# Redesigning a minibinder for a Staphylococcus epidermidis protein

The starting design is a 71-residue minibinder that rests two helices against organic hydroperoxide resistance protein-like 2 from Staphylococcus epidermidis. All structures and changes in binding described here are computed predictions, unconfirmed by measurement.

Target sequence: MTNSIYSTTMISNGGRDGRVFSPDNTFVQSLATPKEMGGQGGNDTNPEQLFAAGYSACFNSALSLILSQNKISDANPEVEITIELLKDDTDNGFKLGADIKVTLENMSQQDAEKFVEQAHQFCPYSKATRGNIDVQLDVTAQ

Starting binder: QSVEDMTNAQLERRIRYLERRVEQTIQQLLAAQRAGAPHARVKRIYKRLMEFAFHLMLAQVQLAENRARAQ

In silico complex, binder last:
């Protein structure tokens, strides 16, 4: 039995030079090839940026829950996620890599690392990627 | 009682309890959504669901770590 508590849909036309949008057009983003890959660049997005945006928001949500469950309200979590497009040595295609940098305030380095590891265990994006891509964690307590 | 202080048997019982609570709370959330319950009520149920799910994860991770160390 499937216990879906939330679903959302996005539609893509035109691939990396097209757009993604919700069926009701309340979310619309244009895509363009970045300069690093020979495109024009600019303000349009790309699949790697969309993945990084979703992952960073999701990770921060998991981390914020964990902090609240530990009665911590002054940590001011900041989550930075860098997504890389990497060569996949297993088939000579491409795959993603992720670097997760988390800054937390008003706690020890040991506590910050514990909470971030718990977030990495709890976060649905982390669960979806575990075992498939290399994810590096960098935790800084300030 | 912290999960670090629990025996494997205690952790297994806690996991079974939390699994039941997560399932029950999912059903409450789905029912509230179908009934068009006020947003505040749906939010409280969702928050409770997330809290149960987090504590379930803590117990599962602790049990897995205990079993890995016994290997």
């Amino acid at each position: 039995m499937t216990n879906s508590i939330y679903s959302t849909t996005m539609i893509s036309n035109g691939g990396r030079d097209g757009r993604v949008f919700s069926p009701d057009n309340t979310f619309v983003q244009s895509l363009a090839t970045p300069k690093e890959m020979g495109g024009q660049g600019g303000n349009d997005t790309n699949p790697e940026q969309l993945f990084a945006a979703g992952y960073s928001a999701c990770f921060n949500s998991a981390l914020s829950l964990i902090l609240s469950q530990n009665k911590i309200s002054d940590a001011n979590p900041e989550v930075e996620i860098t997504i890389e497009l990497l060569k996949d040595d297993t088939d000579n295609g491409f795959k993603l890599g992720a670097d997760i940098k988390v800054t937390l305030e008003n706690m020890s380095q040991q506590d910050a690392e514990k909470f971030v590891e718990q977030a990495h265990q709890f976060c649905p994006y982390s669960k979806a990627t575990r075992g498939n891509i290399d994810v590096q964690l960098d935790v800084t307590a300030q | 009682q912290s999960v670090e202080d629990m025996t494997n048997a205690q952790l297994e019982r806690r996991i079974r309890y939390l699994e039941r609570r997560v399932e029950q709370t999912i059903q409450q959330l789905l029912a509230a959504q179908r009934a068009g319950a006020p947003h505040a009520r749906v939010k409280r149920i969702y928050k409770r669901l997330m809290e149960f799910a987090f504590h379930l994860m803590l117990a599962q991770v602790q049990l897995a770590e205990n079993r890995a160390r016994a290997q």

The binder's first helix follows a loop near the target's N-terminus. Ile26 touches target Asn3, while Leu29 lies against target Ile5 and Gln33 hydrogen-bonds to that residue's backbone. The second helix meets a helical surface, where Phe54 sits among target Ile66, Gln69, Gln118 and Phe122.

Each variant is built on the running best, initially this design. Residues belong to the binder unless marked as the target's.

1. Leu49 grazes target Ile5, and Met57 rests on target Gln121 and Phe122. Do Leu49 to Tyr and Met57 to Ser make a better or a worse binder? A better one, by prediction, and both carry forward. Tyr49 still grazes target Ile5, and Ser57 keeps only target Phe122. Met50 now reaches target Leu65 and Phe122, and Val61 meets target Gln121. That added packing may explain the gain, though neither substitution can take sole credit.

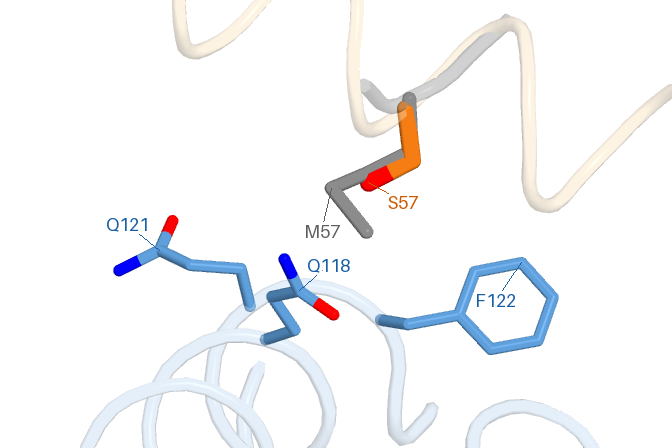
Met57 to Ser beside target Gln118, Gln121 and Phe122, with the old side chain gray, the new one orange and target residues blue. Dashes in these pictures mark polar contacts in a single prediction; only those that persist from model to model count as bonds in the text.

2. Leu30 touches target Ile5, and Phe54 lies against target Ile66, Gln69 and Phe122. How does a variant with Leu30 to Tyr and Phe54 to Tyr compare? It is predicted to match the running best, which stays. Tyr30 hydrogen-bonds to the backbone of target Asn3 and Ser4, and Tyr54 to target Gln118. These bonds may only repay the cost of displacing water.

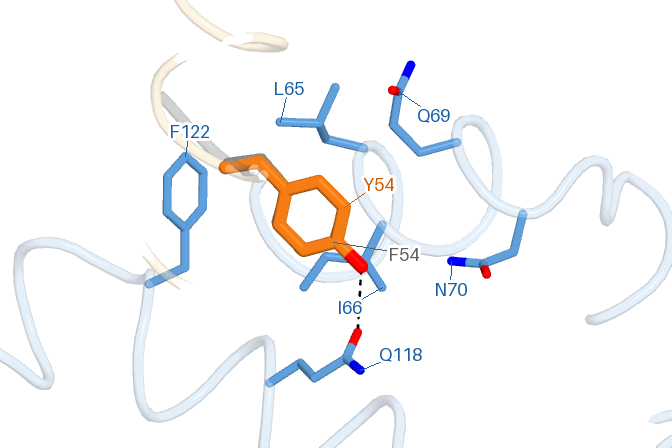
Phe54 to Tyr among target Ile66, Gln69, Gln118 and Phe122.

3. Phe54 has those same neighbors, and Ser57 touches target Phe122. Do Phe54 to Tyr and Ser57 to Met weaken binding? No, predicted binding strengthens slightly, and this becomes the running best. Tyr54 hydrogen-bonds to target Asn70 and Gln118, while the restored methionine spans target Gln118, Gln121 and Phe122. Either the hydroxyl or the longer side chain could be helping.

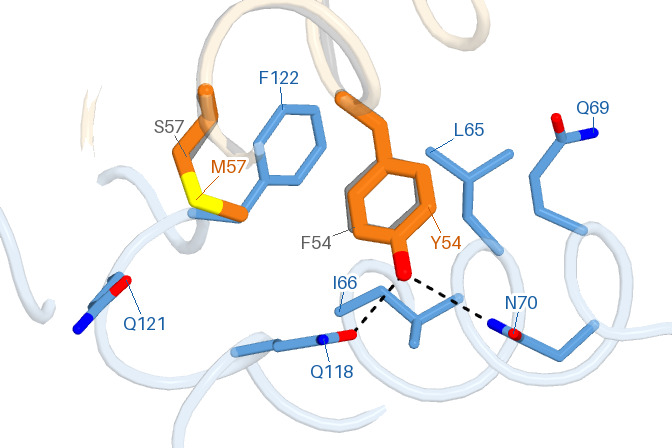
Phe54 to Tyr and Ser57 to Met, with target Asn70, Gln118, Gln121 and Phe122.

4. Tyr54 bonds to target Asn70 and Gln118, while Val61 brushes target Gln121. Do Tyr54 to Phe and Val61 to Thr make the binder better or worse? Neither; it is predicted to stay comparable and is set aside. Phe54 loses both hydrogen bonds but keeps the ring's packing, suggesting that the ring matters more than its hydroxyl.

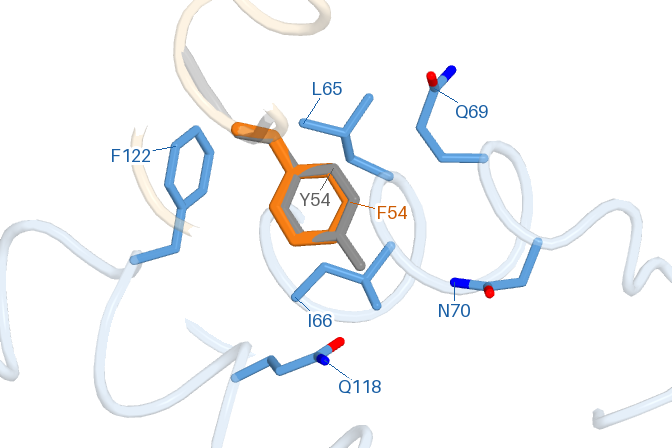
Tyr54 to Phe beside target Ile66, Asn70, Gln118 and Phe122.

5. Tyr49 has no lasting contact, and Leu58 leans on target Gln118. How do Tyr49 to Trp and Leu58 to Asn affect the design? It is expected to underperform the running best. Trp49 reaches target Ile5 and Asn58 hydrogen-bonds to target Gln118, but Ile26 loses its hold on the target loop. The bulky tryptophan may displace that loop, or asparagine may be a poor replacement for leucine's packing.

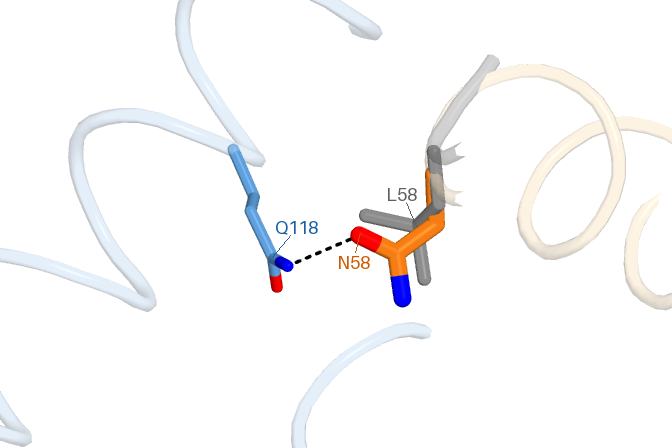
Leu58 to Asn next to target Gln118.

6. His55 hydrogen-bonds to target Gln69, and Val61 just reaches target Gln121. Do His55 to Gln and Val61 to Gln weaken binding? No, predicted binding looks unaffected, and the running best stands. Gln55 keeps the bond, so an amide apparently can stand in for histidine here. Gln61 makes only glancing contact, as valine does.

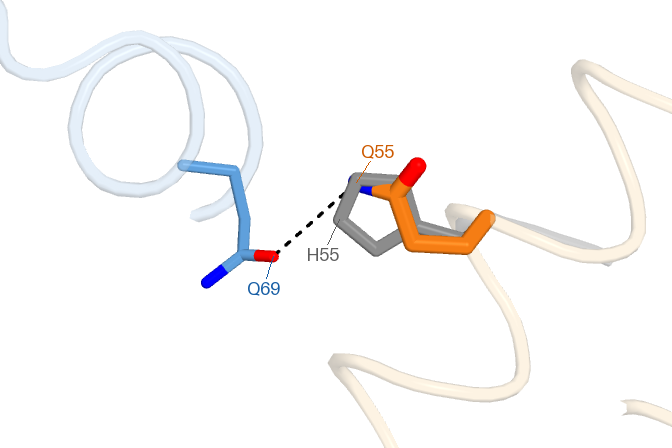
His55 to Gln next to target Gln69.

7. Val22 has no stable target partner, Tyr54 bonds to target Asn70 and Gln118, and Val61 skims target Gln121. Do Val22 to Ile, Tyr54 to Phe and Val61 to Asp give a better or a worse binder? A worse one, as modelled. Neither Ile22 nor Asp61 engages the target, and Phe54 lacks the hydrogen bonds. Since variant 4 tolerates Phe54, suspicion falls on the other two, particularly aspartate, which is charged and poorly suited to helices.

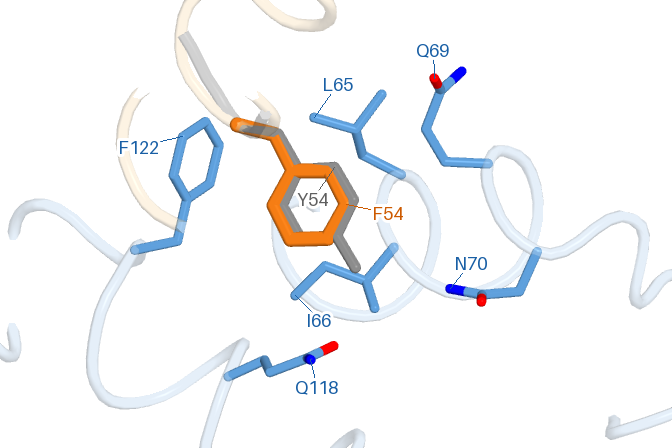
Tyr54 to Phe with target Gln69, Asn70, Gln118 and Phe122.

8. Met50 lies against target Leu65 and Phe122, one turn from Tyr54 in the middle of the interface. How does the design fare with Met50 to Pro and Tyr54 to Pro? It is predicted to fall far below the running best. The binder cannot be placed reliably, so its contacts are unknown. Proline lacks the backbone hydrogen a helix needs, and two probably disrupt the second helix while removing useful side chains.

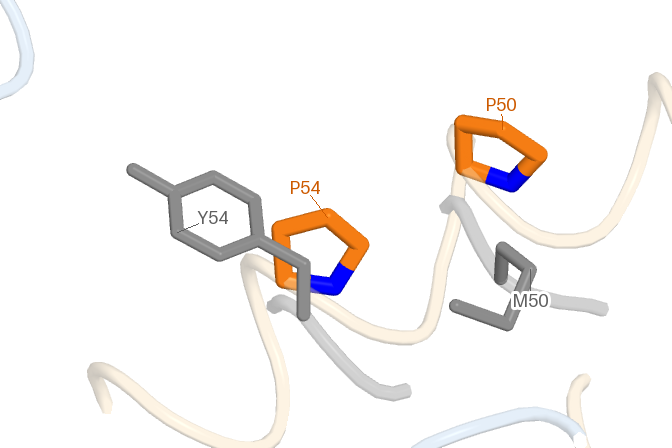
Tyr54 to Pro and Met50 to Pro, with the old binder laid onto the new pose.

9. Ile26 touches target Asn3 and Ile5, and Ala53 sits against target Phe122. Do Ile26 to Leu and Ala53 to Trp weaken binding? Yes, and the predicted loss is large. Leu26 keeps only target Asn3. Trp53 still meets target Phe122, but Met50, Tyr54 and Met57 each lose a contact. Tryptophan may crowd its neighbors, though the reshaped side chain at 26 could share the blame.

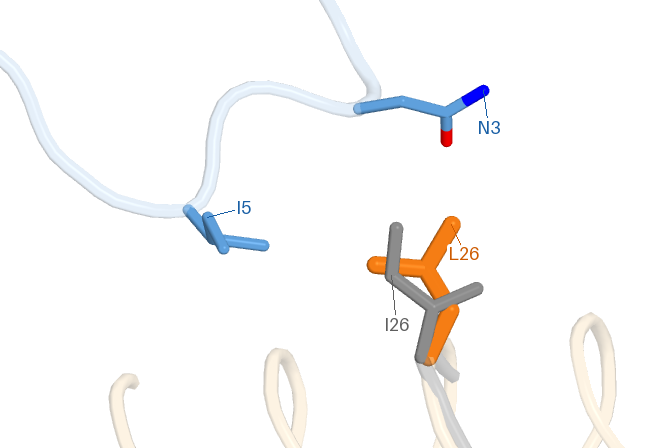
Ile26 to Leu beside target Asn3 and Ile5.

10. Leu30 rests on target Ile5, His39 has no regular partner, and Tyr54 bonds to target Asn70 and Gln118. Is the binder better or worse with Leu30 to Val, His39 to Arg and Tyr54 to Phe? Worse, by prediction. Phe54 keeps its packing and Arg39 stays unengaged, but Val30 and Ile26 trade their loop contacts for target Thr2. The shorter valine may let the target loop slip along the first helix.

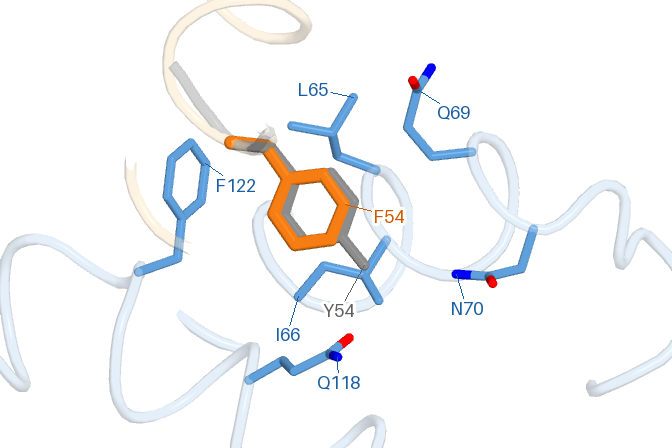
Tyr54 to Phe amid target Ile66, Gln69, Asn70 and Gln118.

11. Ile26 lies against target Asn3 and Ile5, while His55 bonds to target Gln69. What do Ile26 to Ser and His55 to Gln do to the design? It is expected to trail the running best. Gln55 preserves its bond, but Ser26 loses touch with the loop. Because variant 6 tolerates Gln55, the likely cause is swapping a hydrophobic side chain at 26 for a small polar one.

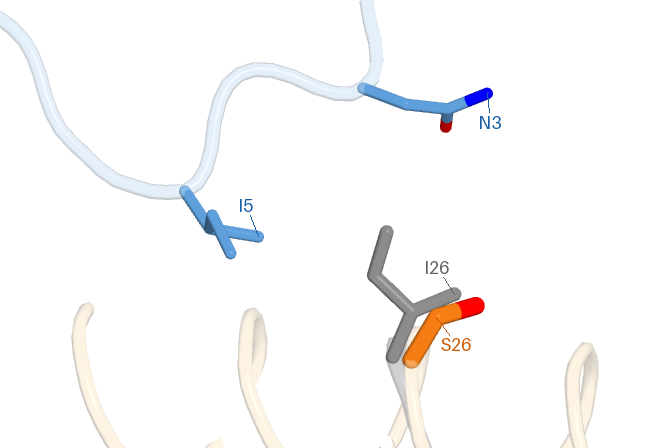
Ile26 to Ser with target Asn3 and Ile5.

12. Tyr49 makes no consistent contact, and Val61 grazes target Gln121. Do Tyr49 to Leu and Val61 to Thr weaken binding? No, computed binding looks unchanged, and neither is kept. Leu49 brushes target Ile5, and Thr61 hydrogen-bonds to target Gln121. Ile26 and Met50 each lose a contact, which may offset the new bond.

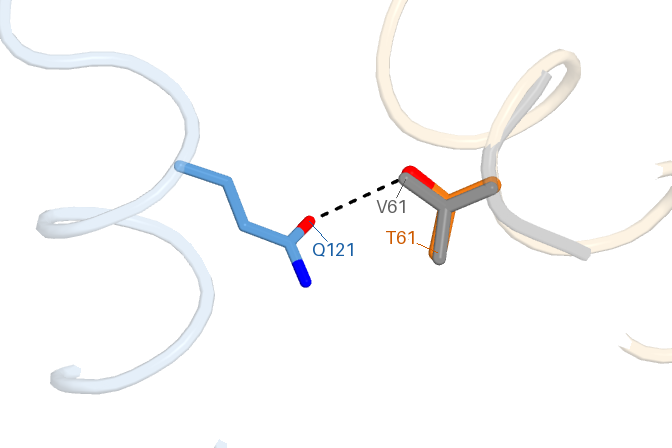
Val61 to Thr beside target Gln121.

13. Again Tyr54 bonds to target Asn70 and Gln118, and Val61 skims target Gln121. Do Tyr54 to Phe and Val61 to Ile make a better or a worse binder? Neither; the prediction is comparable, and the running best remains. Ile61 settles more fully against target Gln121, while Phe54 retains the ring's contacts. The hydroxyl once more appears dispensable.

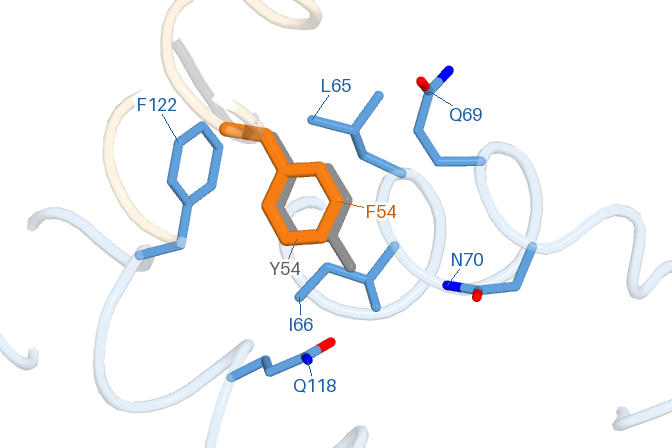
Tyr54 to Phe among target Ile66, Asn70, Gln118 and Phe122.

14. Tyr54, Met57 and Leu58 together cover target Ile66, Gln69, Gln118, Gln121 and Phe122. How does a variant with Tyr54 to Leu, Met57 to Tyr and Leu58 to Ser compare? It is predicted to underperform the running best by a wide margin. No trustworthy bound arrangement emerges. Removing the central ring, adding bulk at 57 and shrinking 58 plausibly spoils the fit, but their effects cannot be separated.

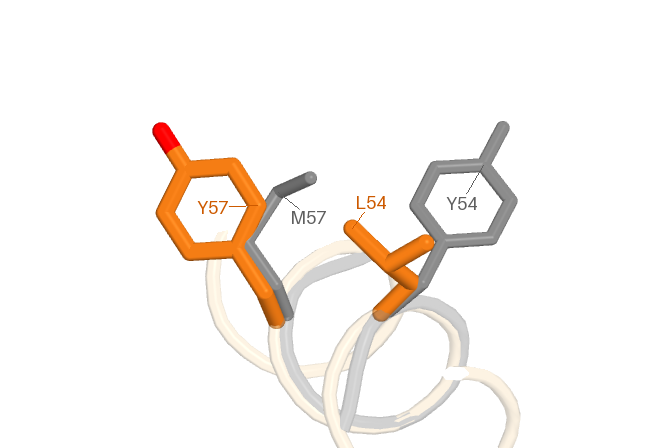
Tyr54 to Leu and Met57 to Tyr, with the old binder overlaid on the new pose.

15. Val42 has no lasting target contact, and Val61 brushes target Gln121. Do Val42 to Ile and Val61 to Asn weaken binding? No, they slightly strengthen predicted binding, and both carry forward. Ile42 remains unengaged, while Asn61 hydrogen-bonds to target Gln121. Pairing two amides may help, although threonine bonds to the same partner in variant 12 without a net gain, and Ile42 could contribute indirectly.

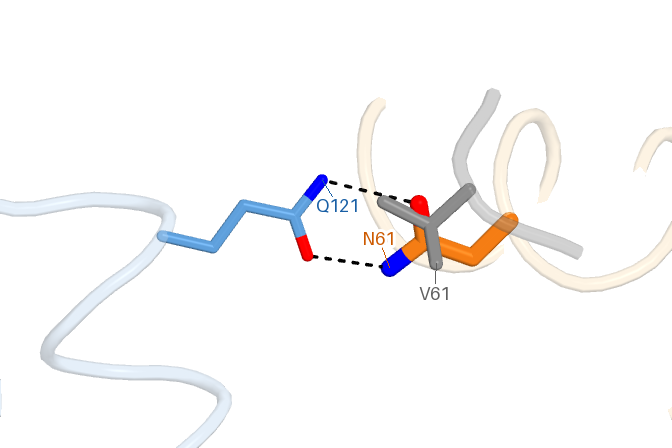
Val61 to Asn beside target Gln121.

16. Ala53 touches target Phe122, while Ile45 and Gln60 have no stable target partners. Do Ile45 to Leu, Ala53 to Glu and Gln60 to Arg leave the binder better or worse? Better, as modelled, and all three join the running best. Glu53 still lies against target Phe122, and the other two gain no partner, so the contacts do not explain the result. All three new residues suit helices, and an effect on the binder's own fold is possible.

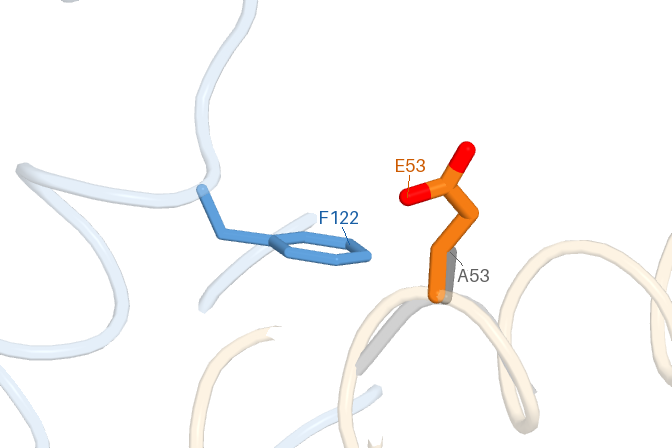
Ala53 to Glu next to target Phe122.

17. Glu51 rests against target Gln69 and hydrogen-bonds to it, while Asn61 bonds to target Gln121. How do Glu51 to Leu and Asn61 to Pro affect the design? It is expected to do far worse than the running best. Both bonds disappear, with Leu51 meeting target Leu65 instead and Pro61 finding no partner. Lost polar contacts and a proline-distorted helix are both plausible causes.

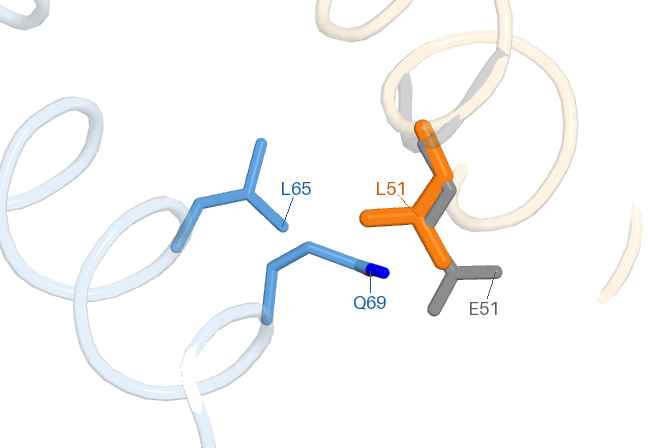
Glu51 to Leu with target Leu65 and Gln69.

The best design overall is variant 16: QSVEDMTNAQLERRIRYLERRVEQTIQQLLAAQRAGAPHARIKRLYKRYMEFEYHLMLARNQLAENRARAQ

It differs from the start by Val42 to Ile, Ile45 to Leu, Leu49 to Tyr, Ala53 to Glu, Phe54 to Tyr, Gln60 to Arg and Val61 to Asn. It is predicted to be a far better binder than the starting design, with moderate confidence in the modelled interface.

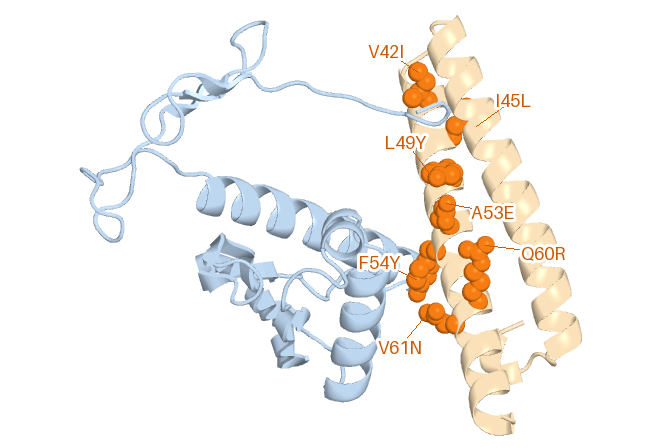
The final complex, with the target pale blue, the binder pale orange and side chains that differ from the start as orange spheres.

Against this target, the predictions favor an aromatic ring at binder position 54, set among target Ile66, Gln69, Gln118 and Phe122. Tyrosine adds hydrogen bonds there, though phenylalanine can do comparably. Met50, Met57 and Leu58 supply the surrounding hydrophobic packing, with serine also workable at 57. On the first helix, the favored designs hold the target's Asn3 to Ile5 loop with hydrophobic Ile26, Leu29 and Leu30 and a hydrogen bond from Gln33.

Around that core, the predictions favor polar partners for the target's glutamines: Glu51 and histidine or glutamine at 55 for target Gln69, and perhaps asparagine at the fairly tolerant position 61 for target Gln121. Alanine and glutamate both fit at 53. Although every substitution is tested alongside others, the predictions argue against prolines in the second helix, smaller side chains at 26 or 30, tryptophan at 53, small polar residues at 58, aspartate at 61 and losing the ring at 54.